A nanobody against transcription elongation factor GreAB from Bacteroidota

Target sequence: MIDIKKLDEDLTALVKAKIALSKLTYADNDYDKIEEELHDLEDDFQENYGEYLEEALADVHDEFCPDNDVLLPIAYLADEYVVTEDTIDVAPGHGVLVEADDFASSKVTLALAPKPTRIVLQAGNDHKEVVWKAS

Starting nanobody, numbered sequentially rather than by an antibody scheme: EVQLVESGGGLVQAGGSLGLSCSASGLTISSNSMGWYRQAPGKQREFVARILRDDLESYADTVKGRFTISRDNAKNTVYLQMNSLKPEDTAVYYCSSQSKGGVVYWGQGTLVTVSS

Predicted complex (target, then binder):
């Protein structure tokens, strides 16, 4: 049985580490250290939650984009997130590109987000949908 | 044979309300993702609302706050309550069902006309 609260805490830490690295350049003294820490967090996250999240992603793919291969869960960490005081949301247009028949003329992406741990589908400029939530 | 039958469409004045029903046979709606889509003349069919197998609800931005999807598993029926209707909501409304294996079924549609 997966500890959903711990999963959400670990995903939050991953996303925050990714955000922290995105604010640095190779000229910053801490860049290599933060990058190494991020890779360690990704490895641990995949080891601890990979099977659980892979099943969730397979269900989402079956529903929305059955012709796309399911990737490892860490691939669904978006390049950018929008952080507010109490929320972390996927930045518009970021995530794994998929082909979804419901939105055939639009760019469609899937991404993981914490608070709570969920899979977010975005289509074009005007559609955003939570398509799975850890429970 | 799977069958989805929409009902409740009609003519309504702007600002009014209308409730749509989708009666399913040949499948169990609690095991499927259920949805409502609409198509205005000359336009592509567009997503309106969806209720997933775990009861997670989603709405198109243009209807959020005005429309509510729900289902009654005992009656094998899905509903769309439409409030604060606008002329741009005029369309044929279709019920959809999608199984875990990805097979999608569609109803025949019910016409909703919103007059100014």
């Amino acid at each position: 049985m997966i500890d959903i609260k711990k999963l959400d805490e670990d995903l939050t830490a991953l996303v925050k580490a990714k955000i922290a690295l995105s604010k640095l350049t190779y000229a910053d003294n801490d860049y290599d250290k933060i990058e190494e820490e991020l890779h360690d967090l990704e490895d641990d996250f995949q080891e601890n939650y990979g099977e659980y999240l892979e099943e969730a992603l397979a269900d989402v793919h079956d529903e929305f984009c059955p012709d796309n291969d399911v990737l490892l869960p860490i691939a669904y960490l978006a390049d950018e997130y929008v952080v507010t005081e109490d929320t972390i949301d996927v930045a518009p247009g970021h995530g794994v590109l998929v082909e979804a028949d419901d939105f055939a003329s639009s760019k469609v992406t899937l991404a993981l987000a914490p608070k709570p741990t969920r899979i977010v589908l975005q289509a074009g400029n005007d559609h955003k949908e939570v398509v799975w939530k850890a429970s | 044979e799977v069958q989805l039958v929409e009902s409740g469409g009609g003519l309504v004045q702007a600002g009014g309300s209308l409730g749509l029903s989708c009666s399913a046979s040949g499948l169990t709606i609690s095991s499927n993702s259920m949805g409502w889509y609409r198509q205005a003349p000359g336009k592509q069919r567009e997503f309106v609302a969806r209720i997933l197998r775990d009861d997670l609800e989603s709405y198109a931005d243009t209807v959020k706050g005005r429309f509510t999807i729900s289902r009654d598993n005992a009656k094998n029926t899905v509903y769309l309550q439409m409030n604060s209707l606008k002329p741009e909501d005029t369309a044929v409304y279709y019920c959809s069902s999608q199984s875990k294996g990805g097979v999608v079924y569609w109803g025949q549609g019910t016409l909703v006309t919103v007059s100014s």

All structures and binding outcomes described here were computed, and none was measured.

The first mutant, L52M/D54N/L56F in CDR2, was predicted to bind far better than the starting design, which could not be placed reliably on the target. M52 rested against the target's helical D59 and V60, and F56 lay along its V130–K133 strand. N54 packed against target W132 and hydrogen-bonded to S135 and the K133 backbone. Added nonpolar surface and one less negative charge plausibly suited this acidic target, although no single edit could take the credit. This mutant became the running best.

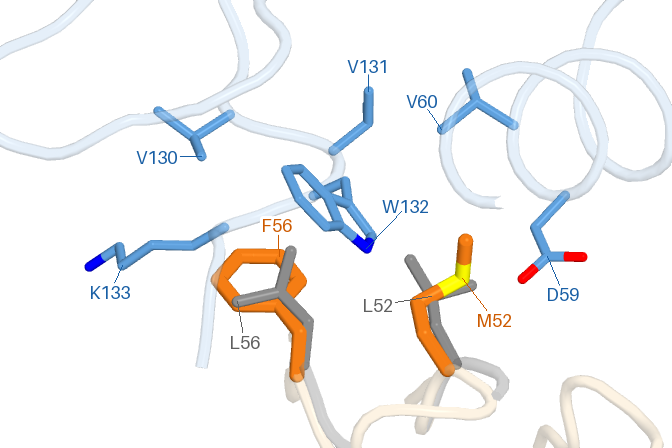
L52M and L56F near target D59, V60 and V130–K133, with the old binder laid onto the new pose, old side chains gray, new ones orange and target residues blue. In every panel, a dashed line is a polar contact in that particular model; the text goes by what most predictions agree on, which may be fewer bonds.

G102S in CDR3 was predicted to weaken binding. The glycine had only grazed target D62 and P66, and the serine made no lasting contact. The pose shifted: binder S33 gained a hydrogen bond to target E63, while binder G101 lost its backbone bond to D62. The loop may have needed glycine's flexibility, and G102 stayed.

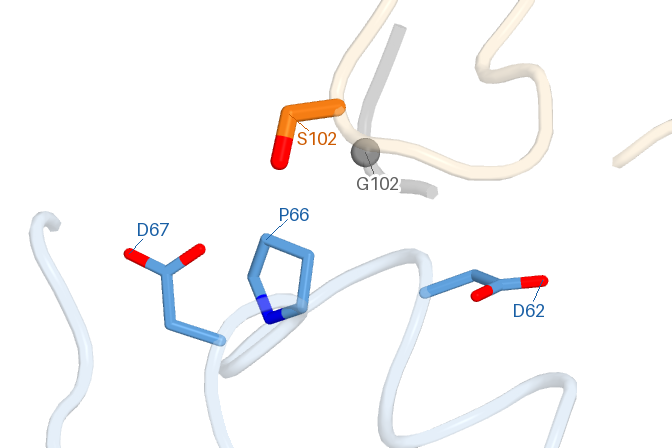
G102S with target D62, P66 and D67.

With S58V in CDR2, predicted affinity decreased sharply. The serine had only brushed target E129 and V130, yet the valine mutant had no dependable pose. So light a contact did not explain so large a loss.

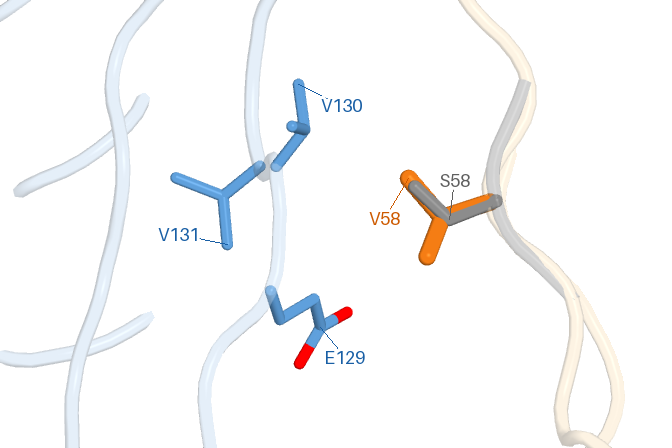
S58V laid onto the earlier pose, near target E129–V131.

S58F was also predicted to bind far worse, and its placement was uncertain. Both replacements were larger and less polar than serine, suggesting that this spot beside the target's strand preferred a small polar residue. S58 was retained.

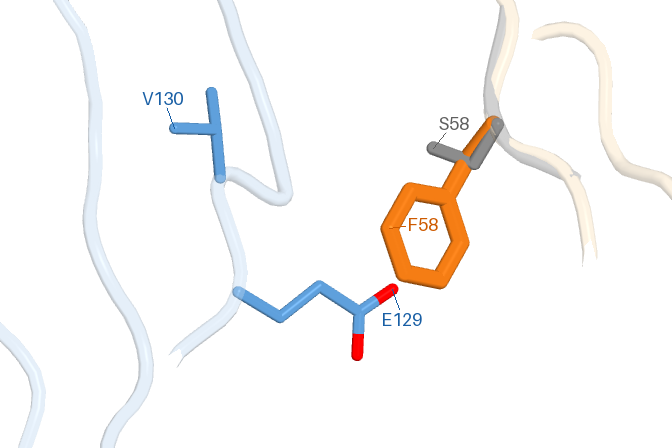
S58F laid onto the earlier pose, near target E129 and V130.

M52Q was predicted to weaken binding greatly. The methionine had packed against target D59 and V60, whereas the glutamine left no convincing complex. The two side chains have similar reach, so the likely cost was placing a polar amide against the valine. The running best kept M52.

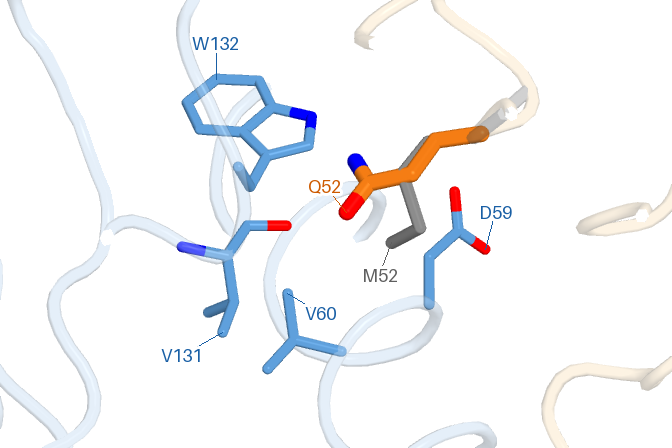
M52Q laid onto the earlier pose, near target D59, V60, V131 and W132.

Predicted affinity decreased with G101D in CDR3, and the edit was dropped. The glycine's backbone had hydrogen-bonded to target D62, but the aspartate held no persistent contact. Repulsion between neighboring carboxylates was a plausible cause.

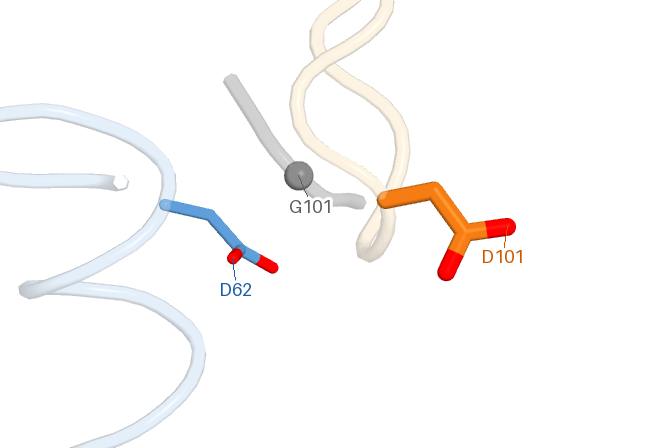
G101D with target D62.

The N54V mutant was predicted to bind far worse, and the model could not settle on its position. Valine has no counterpart to the amide with which asparagine had reached target S135 and the K133 backbone. Packing near W132 probably could not replace that polar recognition.

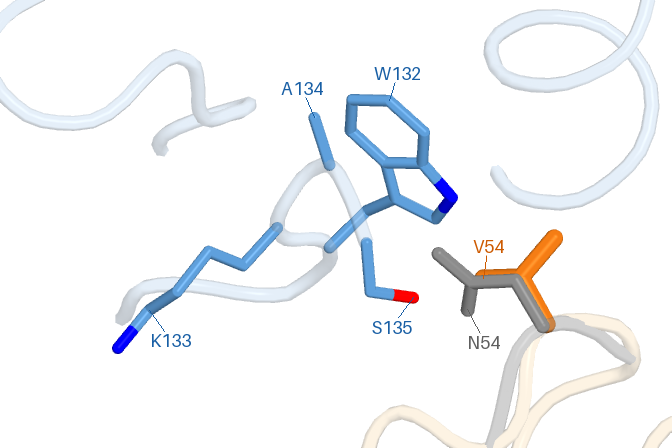
N54V laid onto the earlier pose, near target W132–S135.

N54K was predicted to weaken binding, though less severely. The lysine gave up the asparagine's contacts and formed a salt bridge with target D59. In the shifted pose, binder F47 packed against target H127 and E129, and binder S33 hydrogen-bonded to E63. However, binder R50 lost its packing and salt bridge with E63, and M52 left D59. The new contacts apparently did not repay the old ones, so N54 remained.

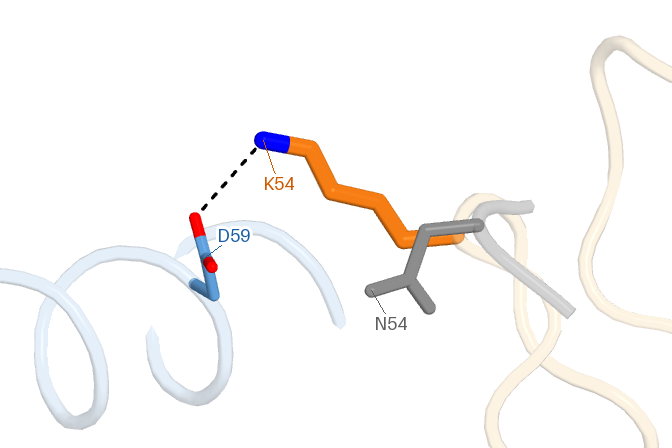
N54K with target D59, the old binder laid onto the new pose.

For R50H/N54V/G102V, predicted affinity decreased steeply, and no reliable pose emerged. Binder R50, in CDR2, had packed against target E63 and F64 and formed a salt bridge with E63, a role ill suited to the shorter, mostly neutral histidine. N54's hydrogen bonds and G102's flexibility were at stake too. Since N54V alone had caused a large predicted loss, the other edits could not be judged, and none was kept.

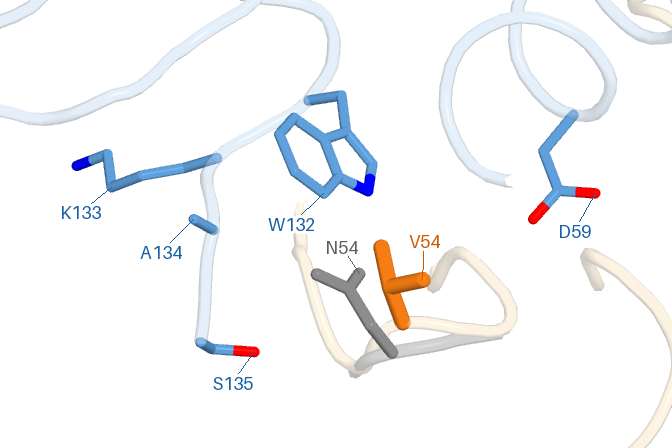
N54V from the triple mutant laid onto the earlier pose, near target D59 and W132–S135.

R50P was predicted to bind far worse and was likewise discarded, its pose unresolved. Proline offered neither the charge that had paired with target E63 nor the long side chain that had reached F64. It may also have distorted the binder's backbone.

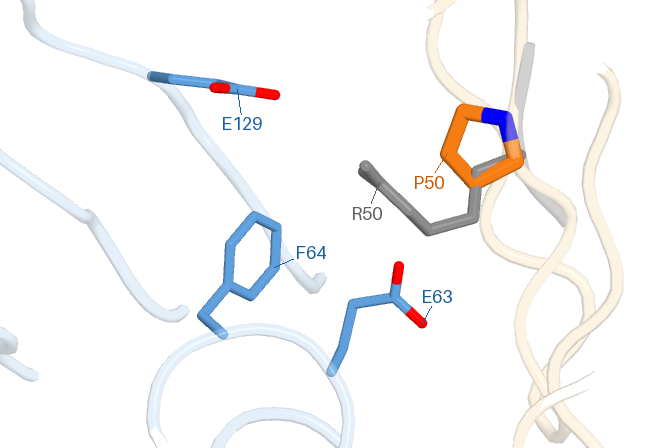
R50P laid onto the earlier pose, near target E63, F64 and E129.

F56H/Q98R/G101H was predicted to weaken binding greatly, and the complex could not be modelled with confidence. Binder F56 had covered target V130–K133, where histidine would be smaller and more polar. In CDR3, Q98 had packed against target D62 and E63 and hydrogen-bonded to the D62 backbone, while G101 had also bonded to D62. Bulkier residues might have crowded that site, but the effects could not be separated. The running best was unchanged.

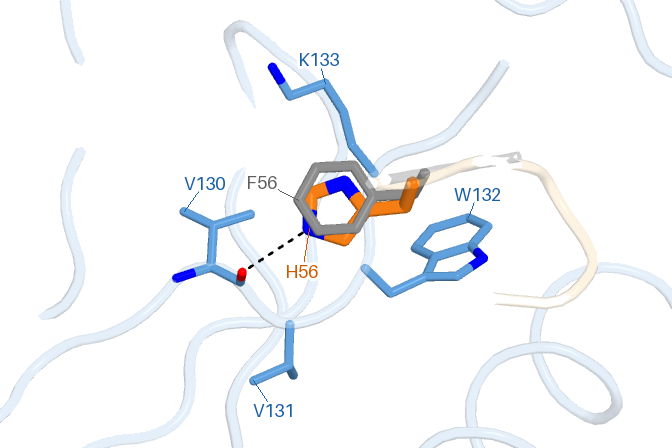
F56H from the triple mutant, with target V130–K133.

R53Y in CDR2 brought a large decrease in predicted affinity and left the binding mode undefined. The arginine had lain against target E55 and D59, forming salt bridges with both. Neutral tyrosine could not pair with these acids in the same way, which probably explained the loss. R53 stayed.

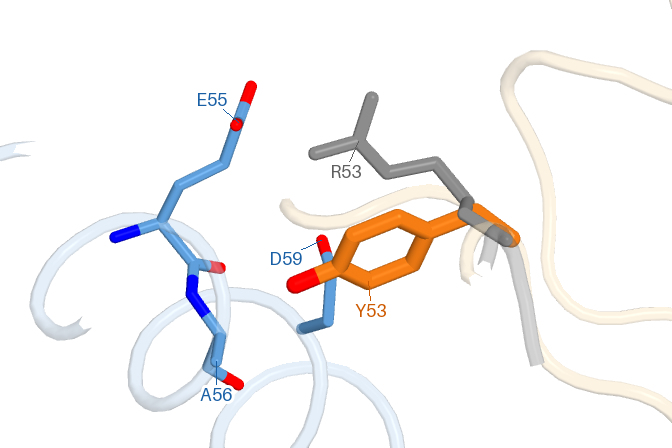
R53Y laid onto the earlier pose, near target E55, A56 and D59.

The R50I mutant was predicted to bind far worse, again without a trustworthy pose. Isoleucine might have suited target F64 but could not form the salt bridge with E63. Together with the proline result, this suggested that arginine's charge and reach mattered here, and R50 was retained.

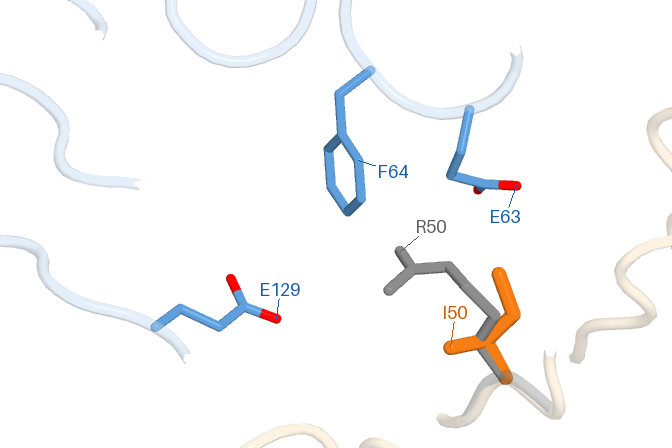
R50I laid onto the earlier pose, near target E63, F64 and E129.

Q98P was predicted to strengthen binding. The proline still packed against target D62 and E63, although the glutamine's hydrogen bond to the D62 backbone was gone, as was the bond from binder G101. Binder Y37 gained a hydrogen bond to E63, and M52 exchanged target D59 and V60 for W132. These trades did not clearly explain the gain, but proline may have stiffened CDR3 in a useful shape. This mutant became the running best.

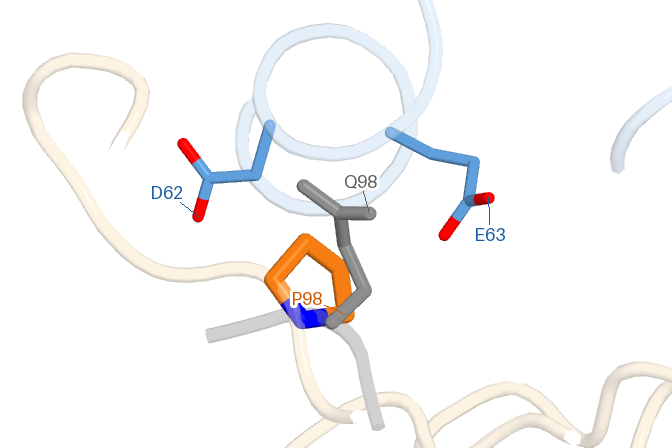
Q98P with target D62 and E63.

Predicted affinity decreased sharply with R50I/M52V/S99R, which had no well-defined pose and was set aside. The edits removed the charge facing target E63, shortened the side chain now resting on W132, and put a large cation where binder S99 had just skimmed D62. R50I had already caused a large predicted loss alone, so little could be learned about the other two.

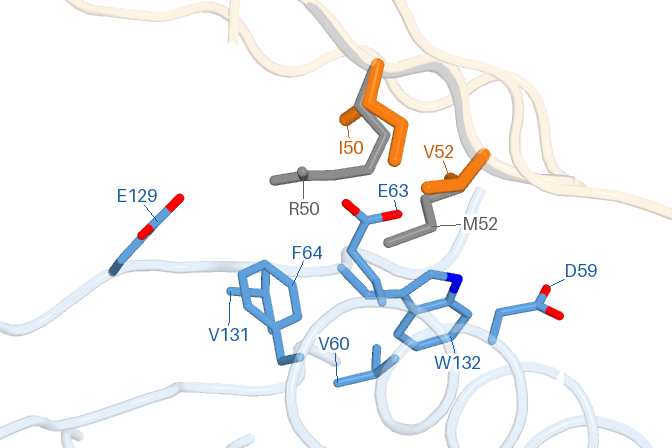
R50I and M52V laid onto the earlier pose, near target D59, V60, E63, F64 and W132.

The S33N mutant, edited in CDR1, was predicted to bind better. Serine had scarcely reached target D59, whereas asparagine hydrogen-bonded to the D59 backbone and to E63. Binder Y37 lost its bond to E63, but M52 regained D59 and V60 while keeping W132. The longer amide side chain seemed to span the gap to the helix, and the edit was carried forward.

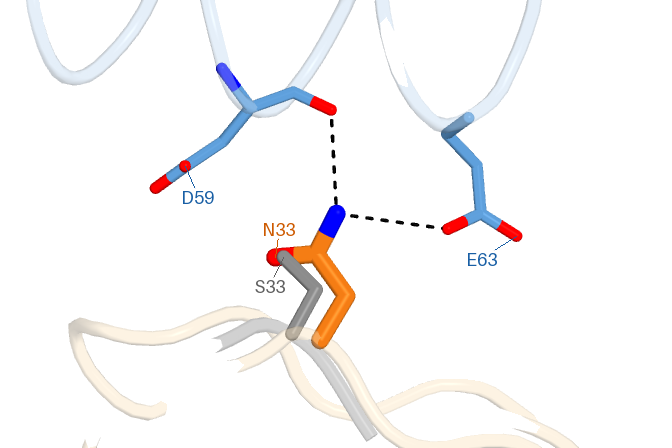
S33N with target D59 and E63.

The best design overall carried S33N/L52M/D54N/L56F/Q98P. It had a confidently modelled interface and was predicted to bind far better than the start.

Final sequence: EVQLVESGGGLVQAGGSLGLSCSASGLTISSNNMGWYRQAPGKQREFVARIMRNDFESYADTVKGRFTISRDNAKNTVYLQMNSLKPEDTAVYYCSSPSKGGVVYWGQGTLVTVSS

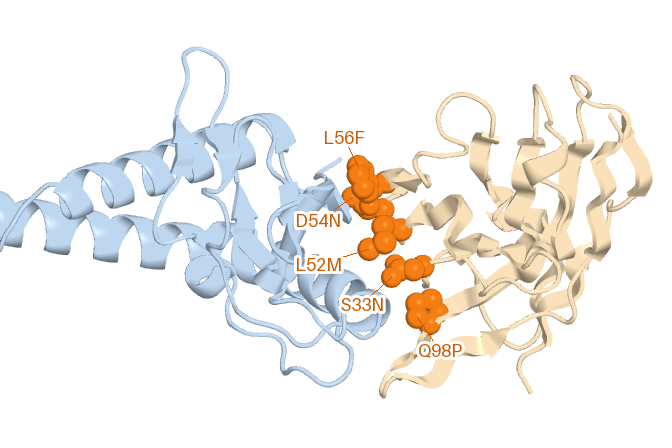
The whole final complex, with the target pale blue, the binder pale orange and side chains that differ from the start as orange spheres.

The predictions favored a binder that joined the target's acidic helix to its C-terminal strand, chiefly through CDR2. The acids called for long, positive side chains: binder R53 against target E55 and D59, and binder R50 against F64, with salt bridges to E63 and, in the final design, E129. Nonpolar packing came from the binder's flexible M52, between target D59, V60 and W132, and its aromatic F56 along V130–K133, although F56 was never varied alone. Neutral amides supplied directed hydrogen bonds, from binder N54 to target W132, K133 and S135, and from binder N33 to D59 and E63. In CDR3, proline was favored at 98, against target D62 and E63.

The predictions argued against replacing either arginine with a neutral residue, putting a polar amide at binder position 52, or trading N54 for valine or lysine. They also disfavored larger nonpolar residues at 58, an acid at 101 and serine in place of G102, so even positions with little target contact were not necessarily free to change.